Nanobody design against a Holdemania glucose-subfamily PTS IIA component

The target was the IIA component of a glucose-subfamily phosphotransferase system (PTS) from Holdemania, or possibly one domain of it.

Target sequence: MFNLLKKKETEPTVLAPCDGRIVPLEQVKDATFSQKMMGDGFAVMPAGEYIVAPFKGTVLMVFPTLHAIGLRAEDGLEFLIHIGMDTVNEKGKGFECFVREGDKIKPGTTLIHFDREALQAKGYDMTIPCVITNGTEFSITRLITAENAKAGKTSVLTYSQNRG

Its site combined the hydrophobic strand residues L60, M61 and L80 with the loop residues M37, M38 and F63. It also took in the histidines H67 and H82, the helical residues T32 and V88, and the acidic D30, E78 and D86.

Starting nanobody: QVQLQESGGGLVQAGGSLRLSCAASGTNLRFMLMGWYRQAPGKEREFVATIGNNQRTLYADSVKGRFTISRDNAKNTVYLQMNSLKPEDTAVYYCAVLLTIGSRAGYWGQGTQVTVSS

Modelled complex:
């Protein structure tokens, strides 16, 4: 029985940025991510080859090697998507970016294509850590793991803004 | 285009202390780790310490308990307090802004010499 006694906003959500399995960040083998040095979040074990926007917002940074992208949601959440482990070493080979810094995005906007099979054939771990980088301002309230998340459609975490 | 400037190096006797500073400028530093690496003569550059934007720290085993990394968010500056210095700590110390600890891809300062005399 929801009513008008108290206006309750649905907690903002982050959608899956790539098709695949959603796992806790602690399962990432790279200590930088698994110890949350970059922030708290989740990882995608990818089934697809596209990164899409997980929320409405803007592009803050496209890394020069195209293996990672930083986003800002409309509420100020800052979010990093990092495609694979050590994939910076490809210097952009196997990646194509469809957006620029400052671009507005909505859920499902195509951001980056990565050639998953070619990168895996080179021996890369293609796990995709996805982390909130301004954890002093925002906290995860729920993580929703999934076996078959759909990019831009499956809710994978909810969060709230910390009291300032 | 991140730019990094180290300072605070010098000559110190074993057992002494130094504090290194690294001022960073540029955009989007929030998506990168800040930290320190060092390179002794004839050796490969090695990891020393890193600090994330959430204040989490990680240290190389060789410096744990002696070195402390800290960050002043208002000045966008990272520090390395080095206590109980040993001759083996002699190296050029580099400030780095990197995405991952294991990768050398990122932005590097020019380095500052630390020399620890016995």
């Amino acid at each position: 029985m929801f009513n008008l006694l108290k206006k309750k906003e649905t907690e903002p959500t982050v959608l899956a940025p790539c098709d695949g399995r959603i796992v806790p960040l602690e399962q990432v083998k790279d200590a930088t991510f698994s110890q949350k040095m970059m922030g708290d979040g989740f990882a995608v074990m990818p089934a697809g080859e596209y990164i899409v926007a997980p929320f409405k917002g803007t592009v803050l940074m496209v890394f020069p090697t195209l293996h990672a992208i930083g986003l800002r949601a409309e509420d100020g959440l800052e979010f990093l998507i990092h495609i694979g482990m050590d994939t910076v070493n490809e210097k952009g080979k196997g990646f194509e970016c469809f957006v620029r810094e400052g671009d507005k995005i909505k859920p499902g906007t195509t951001l980056i294509h990565f050639d998953r099979e070619a990168l895996q054939a080179k021996g890369y771990d293609m796990t995709i850590p996805c982390v909130i980088t301004n954890g002093t301002e925002f906290s995860i309230t729920r993580l929703i793991t999934a076996e078959n998340a759909k990019a831009g459609k499956t809710s994978v975490l909810t969060y709230s803004q910390n009291r300032g | 285009q991140v730019q990094l400037q180290e300072s605070g190096g010098g000559l110190v006797q074993a057992g002494g202390s130094l504090r290194l500073s690294c001022a960073a400028s540029g955009t989007n530093l929030r998506f990168m780790l800040m930290g320190w690496y060092r390179q002794a003569p004839g050796k490969e550059r090695e990891f020393v310490a890193t600090i994330g934007n959430n204040q989490r720290t990680l240290y190389a085993d060789s410096v744990k308990g002696r070195f402390t990394i800290s960050r002043d968010n208002a000045k966008n500056t990272v520090y390395l307090q080095m206590n109980s210095l040993k001759p083996e700590d002699t190296a050029v110390y580099y400030c780095a802004v990197l995405l991952t600890i294991g990768s050398r891809a990122g932005y590097w300062g020019q380095g500052t010499q630390v020399t620890v005399s016995s």

Residues were numbered sequentially along each chain, without an antibody numbering scheme. Every structure and ranking here was a computed prediction, and none was measured. Each round made its changes to the best design so far and was judged against it.

1. F31W, in the nanobody's CDR1, ranked worse. The phenylalanine had rested against target L60, M61, F63, G70, L80 and T133. Tryptophan kept all but F63, while binder N28 lost its packing on target M61 and binder A105 left target V88. The larger ring probably fitted this hydrophobic patch less comfortably.

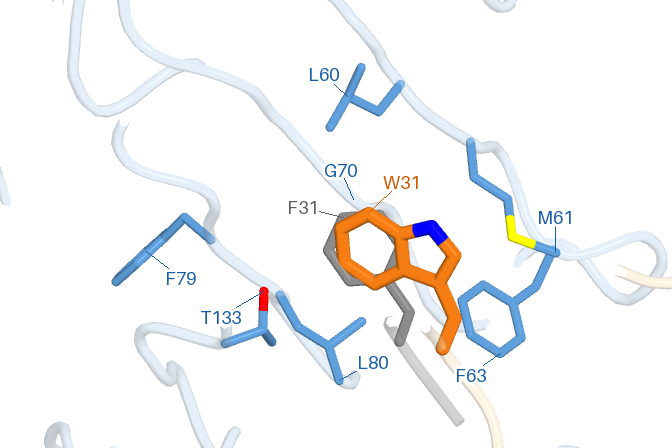
F31W beside target L60, M61, F63 and L80, with the old side chain gray, the new one orange and target residues blue. Here and below, any dashes link polar atoms that lie close in one sampled model; the text counts only contacts that most of the models share.

2. N53Y and N54G in CDR2, with L99D in CDR3, ranked worse. Binder Y53 gained packing on target M38 and T133, but G54 lost the hydrogen bond to the target's K36 backbone. Aspartate traded leucine's packing on target F63, H67 and H82 for contacts that included hydrogen bonds to both histidines. It also lay near target D86, where repulsion may have offset those gains.

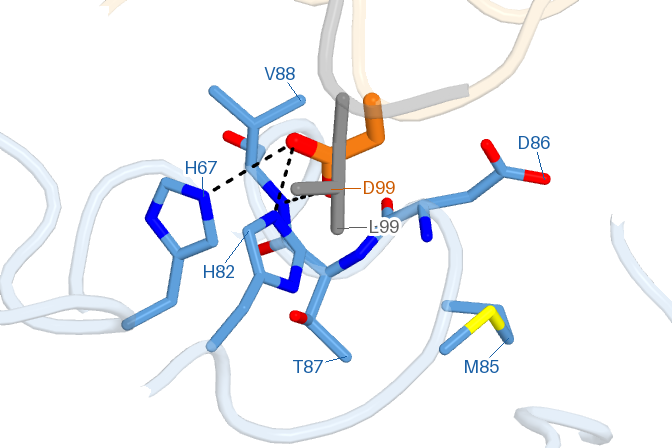
L99D near target H67, H82, D86 and V88, with the old binder laid onto the new pose.

3. L33Q in CDR1, paired with L99H, ranked far worse. Binder L33 had lain against target T32, M37 and M38, and L99 against the target's F63 and histidines. The variant could not be placed reliably, so its contacts were unknown. Making both hydrophobic side chains polar was a plausible cause.

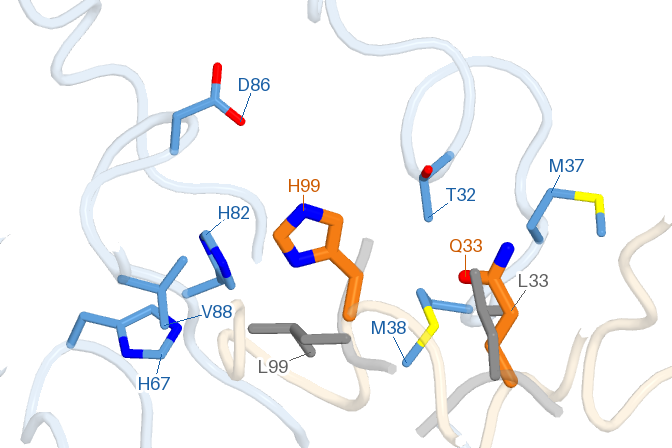
L99H and L33Q near target M37, M38, H67 and H82, with the variant laid onto the earlier design's pose.

4. With R56L in CDR2, the design ranked worse. Arginine had stretched along target K36 and M37, whereas leucine reached only M37. Binder N53 gained a backbone hydrogen bond with target M37, but binder A105 lost target V88. Arginine's reach seemed more useful here than extra hydrophobicity.

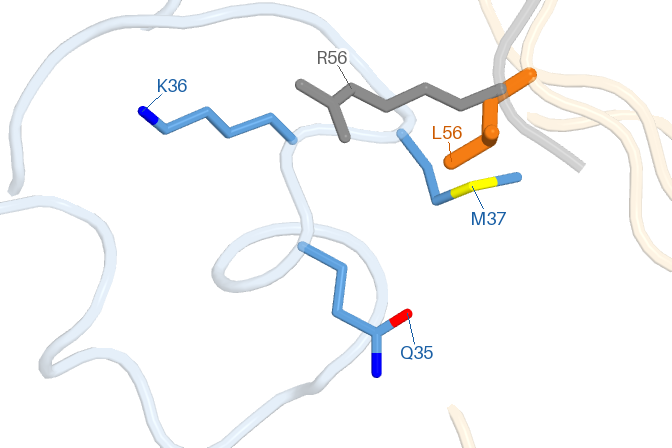
R56L beside target Q35, K36 and M37.

5. L33S together with the CDR2 change T50S ranked far worse, and no dependable pose emerged. Binder T50 had only grazed target M37, while L33 had covered target T32, M37 and M38. Losing the leucine was therefore the likelier cause, although the changes were not separated.

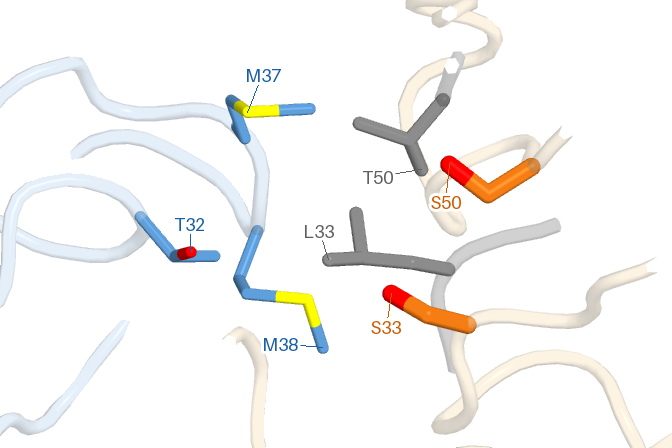
L33S and T50S beside target T32, M37 and M38.

6. A105Y, in CDR3, ranked better and was carried forward. Alanine had touched only target V88. Tyrosine kept that contact and extended to target T65, and binder T100 also settled against target T32. The broad ring apparently covered surface that a methyl group could not reach.

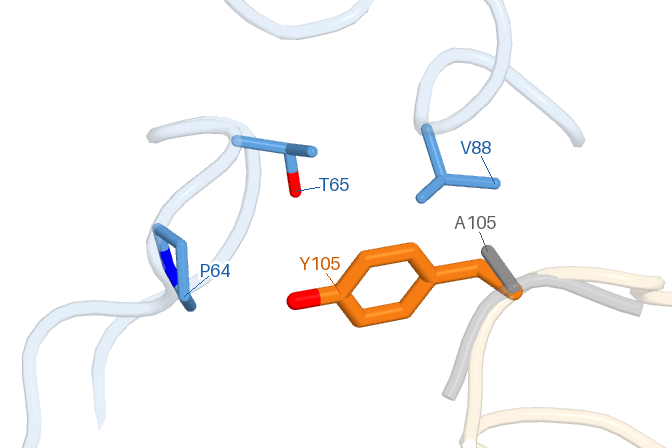
A105Y beside target P64, T65 and V88.

7. R30Q and M32Y in CDR1, with G102S in CDR3, ranked better, and all were kept. Binder R30 had formed a salt bridge with target E78 but sat near the target's positively charged R72. Glutamine hydrogen-bonded to that glutamate without the like-charge pairing. Binder Y32 lay against target M61 and F63, where methionine had just brushed target M38, and S102 added a hydrogen bond to target D86. Any of these could have contributed.

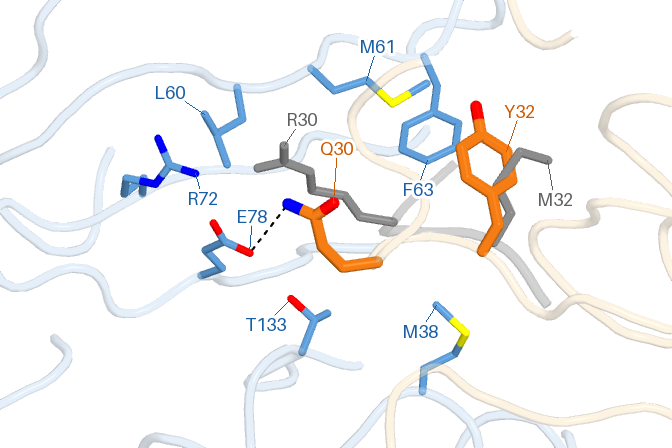
R30Q and M32Y among target M61, F63, R72 and E78.

8. The combination of Y32V with the CDR3 changes I101E and S103N ranked far worse. Valine held target F63 but lost M61, and binder N103 found no steady partner. Binder E101 hydrogen-bonded to target H82, yet lost the backbone bond to target T32 and brought its carboxylate close to target D30 and D86. Repulsion and the missing aromatic ring were both likely costs.

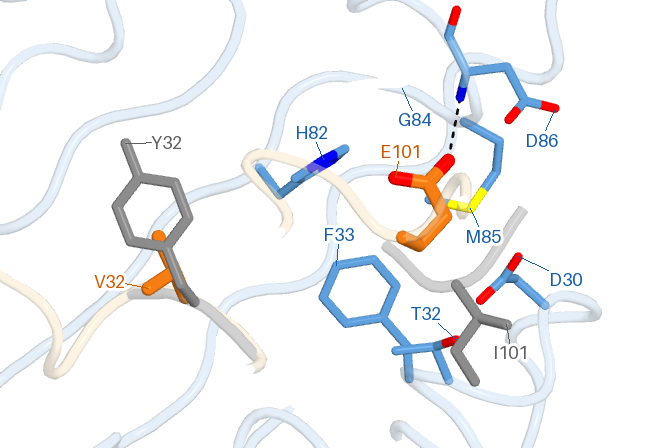
I101E and Y32V with target D30, T32, H82 and D86, the old binder laid onto the new pose.

9. N28I in CDR1, with L33M and Y105I, ranked far worse. Binder I28 lost asparagine's hydrogen bond to the target's L60 backbone and scarcely met the surface. Binder I105 kept target V88 but exchanged F63 and T65 for K91, and binder N53 lost its bond to target T133. Since M33 still covered target M37 and M38, the other changes looked more suspect.

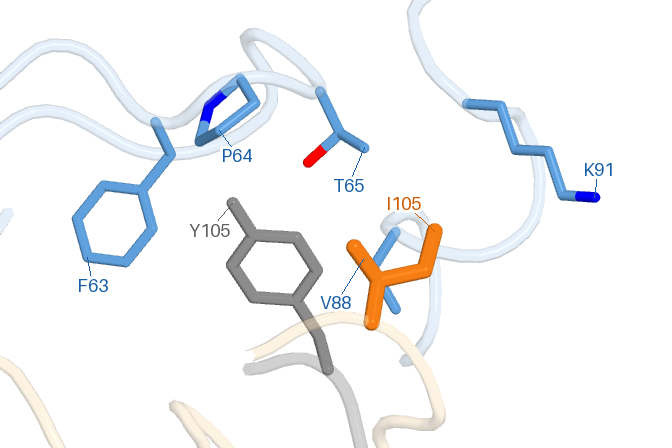
Y105I beside target F63, T65, V88 and K91.

10. Q30R with Y32L ranked worse. Arginine recovered the salt bridge to target E78, along with its closeness to target R72. Leucine only skimmed target M38 and F63, where tyrosine had sat against M61 and F63. Either the returning charge or the thinner packing could have been responsible.

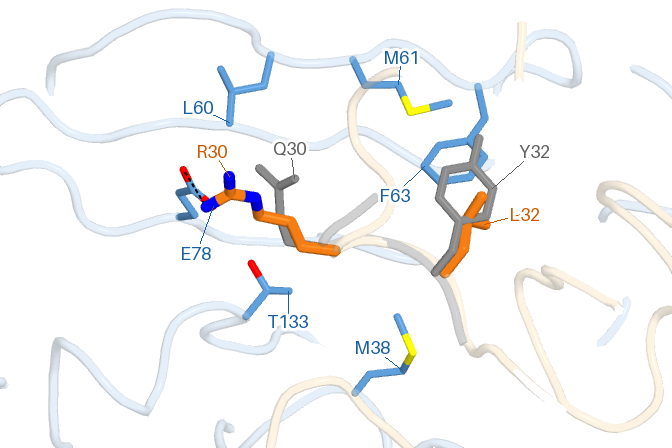
Q30R and Y32L near target M38, M61, F63 and E78.

11. A design carrying L33R and S102K ranked far worse. Arginine gave up leucine's packing on target M37 and M38, leaving only glancing contacts. Lysine lay against target D86 but lost serine's hydrogen bond and formed no salt bridge. A charged group at binder position 33 was probably a poor match for the methionines.

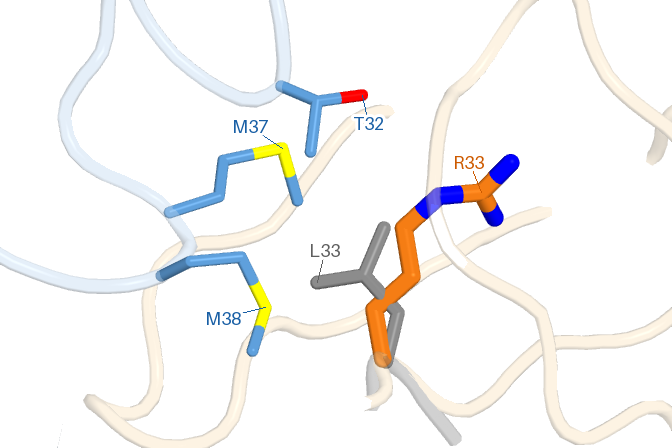
L33R beside target T32, M37 and M38.

12. F31L with T50P ranked better and became the best design so far. Leucine retained target L60, M61 and T133 while releasing G70 and L80. Proline pressed against target M37, which threonine had hardly reached. Binder I101 also gained that methionine, and binder L33 regained target T32. Closer packing around target M37 may have explained the gain, but neither change was tested alone.

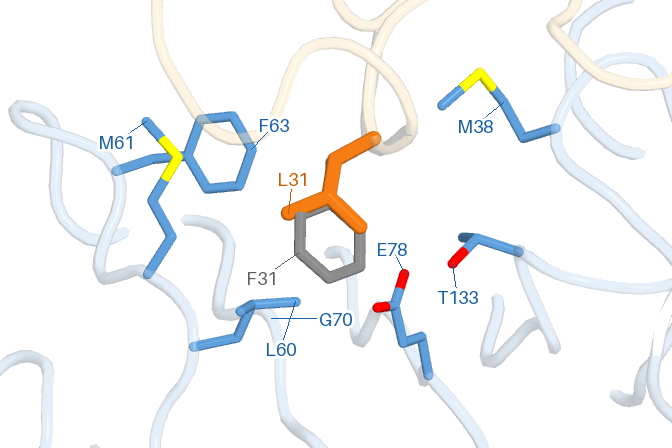
F31L among target L60, M61, G70 and T133.

13. The reversions Q30R and P50T ranked worse. Arginine again bridged to target E78 while sitting near R72. Binder residues 50 and 101 both lost their packing on target M37, and binder R56 lost a hydrogen bond to the target's Q35 backbone. This fitted a useful role for the proline, though the added charge confounded the comparison.

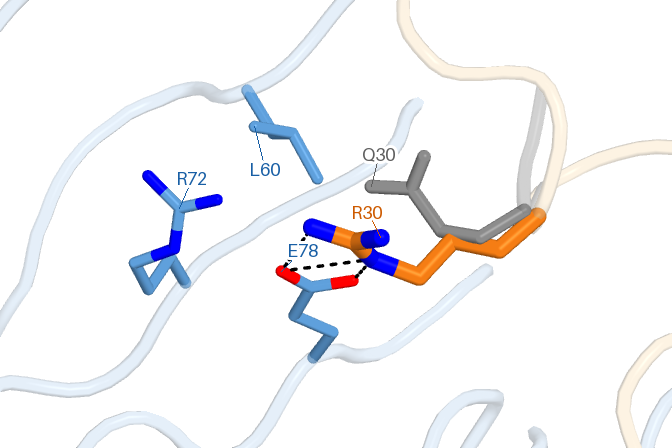
Q30R beside target L60, R72 and E78.

14. R56Y and I101F together ranked worse. Tyrosine kept target M37 but lost K36 and the bond to the Q35 backbone. Binder F101 preserved its backbone hydrogen bond to target T32, but not isoleucine's packing on target A31, T32 and M37. Despite some new contacts elsewhere, neither ring seemed to fit as well as the side chain it replaced.

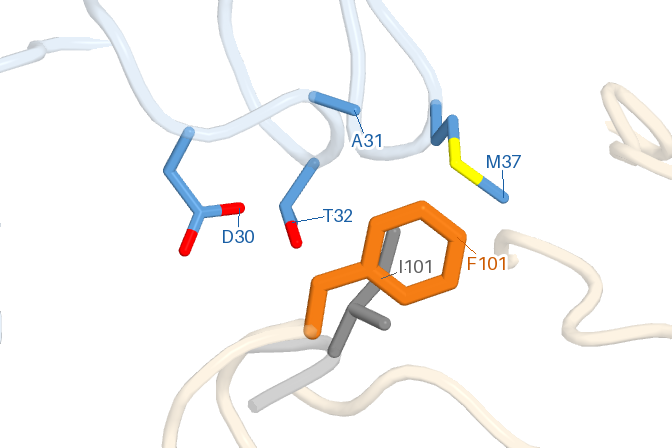
I101F beside target D30, A31, T32 and M37.

15. N28M, N54Y and the CDR3 change R104T ranked worse. Methionine still lay on target L60 and M61 but could not supply asparagine's hydrogen bond. Binder Y54 left the target's K36 backbone to bond with that of I132, N134 and G135, while binder position 104 stayed out of steady contact. The new bonds apparently did not make up for those lost.

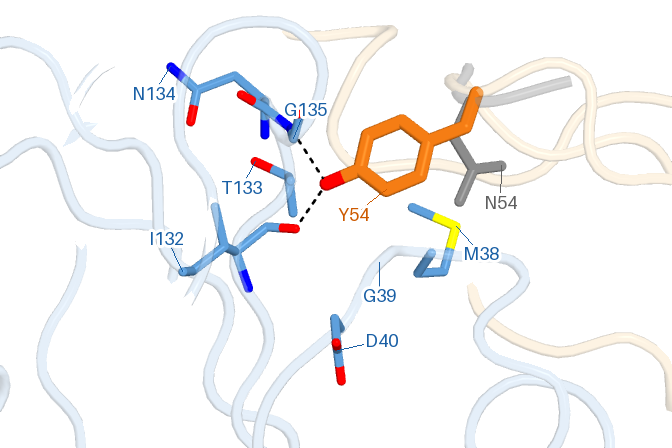
N54Y near target G39, I132, T133, N134 and G135.

16. With Y32F, L33P and L99E, the design ranked worse. Phenylalanine preserved the packing on target M61 and F63, and glutamate hydrogen-bonded to target H67 and H82. Proline, however, held only target M38, and binder I101 lost its packing on target A31 and T32. That loosening, or the cost of burying a charge, may have outweighed the new bonds.

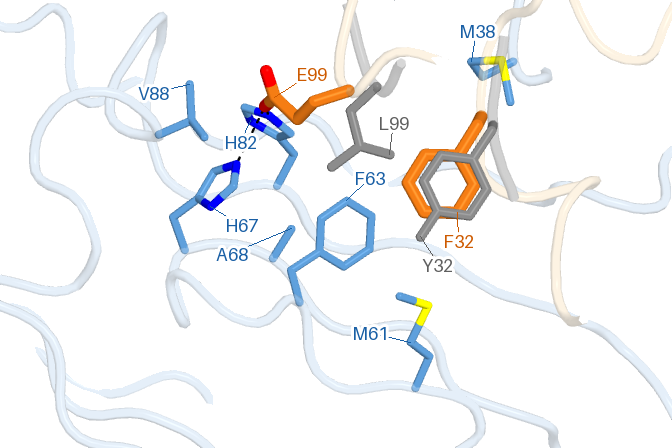
L99E and Y32F among target M61, F63, H67 and H82.

17. N28D, L31F and Y105P ranked far worse. Aspartate, lacking asparagine's amide donor, lost the bond to the target's L60 backbone, and proline gave up target T65 and V88. Binder F31 regained target F63, G70 and L80, so the losses at binder positions 28 and 105 offered the readier explanation.

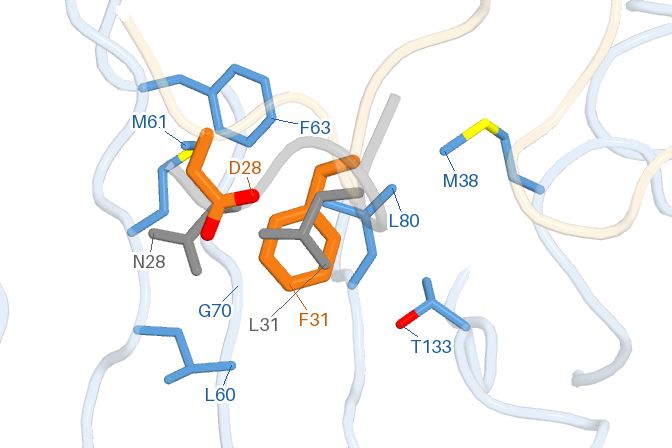
L31F and N28D near target L60, M61, F63 and L80.

18. L99Y ranked about the same, and leucine was retained. Tyrosine kept target F63 and exchanged H82 for H67 and V88, while binder R56 lost its bond to target Q35. The position appeared to accept a larger uncharged side chain without profiting from it.

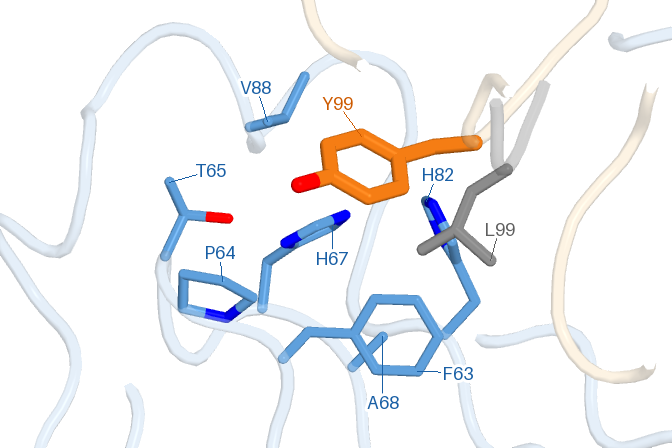
L99Y among target F63, H67, H82 and V88.

The best design overall came from round 12 and carried R30Q, F31L, M32Y, T50P, G102S and A105Y. It ranked far better than the start, with a confidently predicted interface.

Final nanobody: QVQLQESGGGLVQAGGSLRLSCAASGTNLQLYLMGWYRQAPGKEREFVAPIGNNQRTLYADSVKGRFTISRDNAKNTVYLQMNSLKPEDTAVYYCAVLLTISSRYGYWGQGTQVTVSS

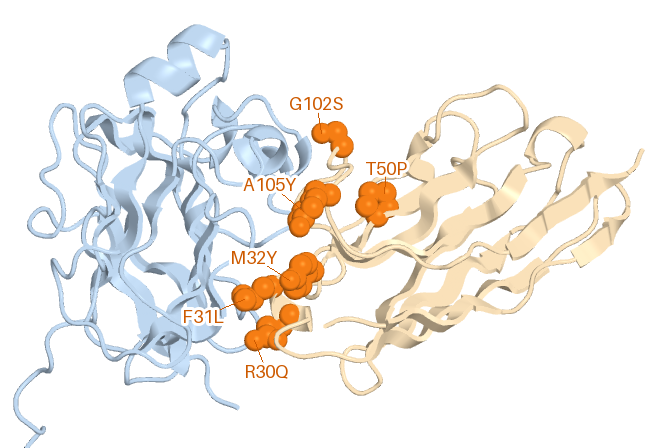
The final complex, with the target pale blue, the binder pale orange and side chains that differ from the start as orange spheres.

The predictions favored a binder that covered the target's hydrophobic patches. Binder L33, P50, L58 and I101 gathered around target M37, binder L31 and Y32 covered target L60, M61 and F63, and binder L99 met target F63 and H82. Tyrosine at binder position 105, spanning target T65 and V88, was the only change shown to help on its own. The favored polar contacts came from binder N28, N53, N54 and the long R56, all bonding to target backbone, and from a neutral Q30 at target E78. Binder S102 had no steady contact in the final model, so its value remained uncertain.

The predictions disfavored tryptophan at binder position 31 and leucine at 56. Less directly, because these changes came in groups, they argued against polar residues or proline at 33, replacing the amide at 28, losing the rings at 32 and 105, arginine at 30, and acids at 99 or 101. Overall, they favored well-fitted nonpolar packing and preserved bonds to the target's backbone over extra hydrogen bonds gained at the price of lost packing or neighboring like charges.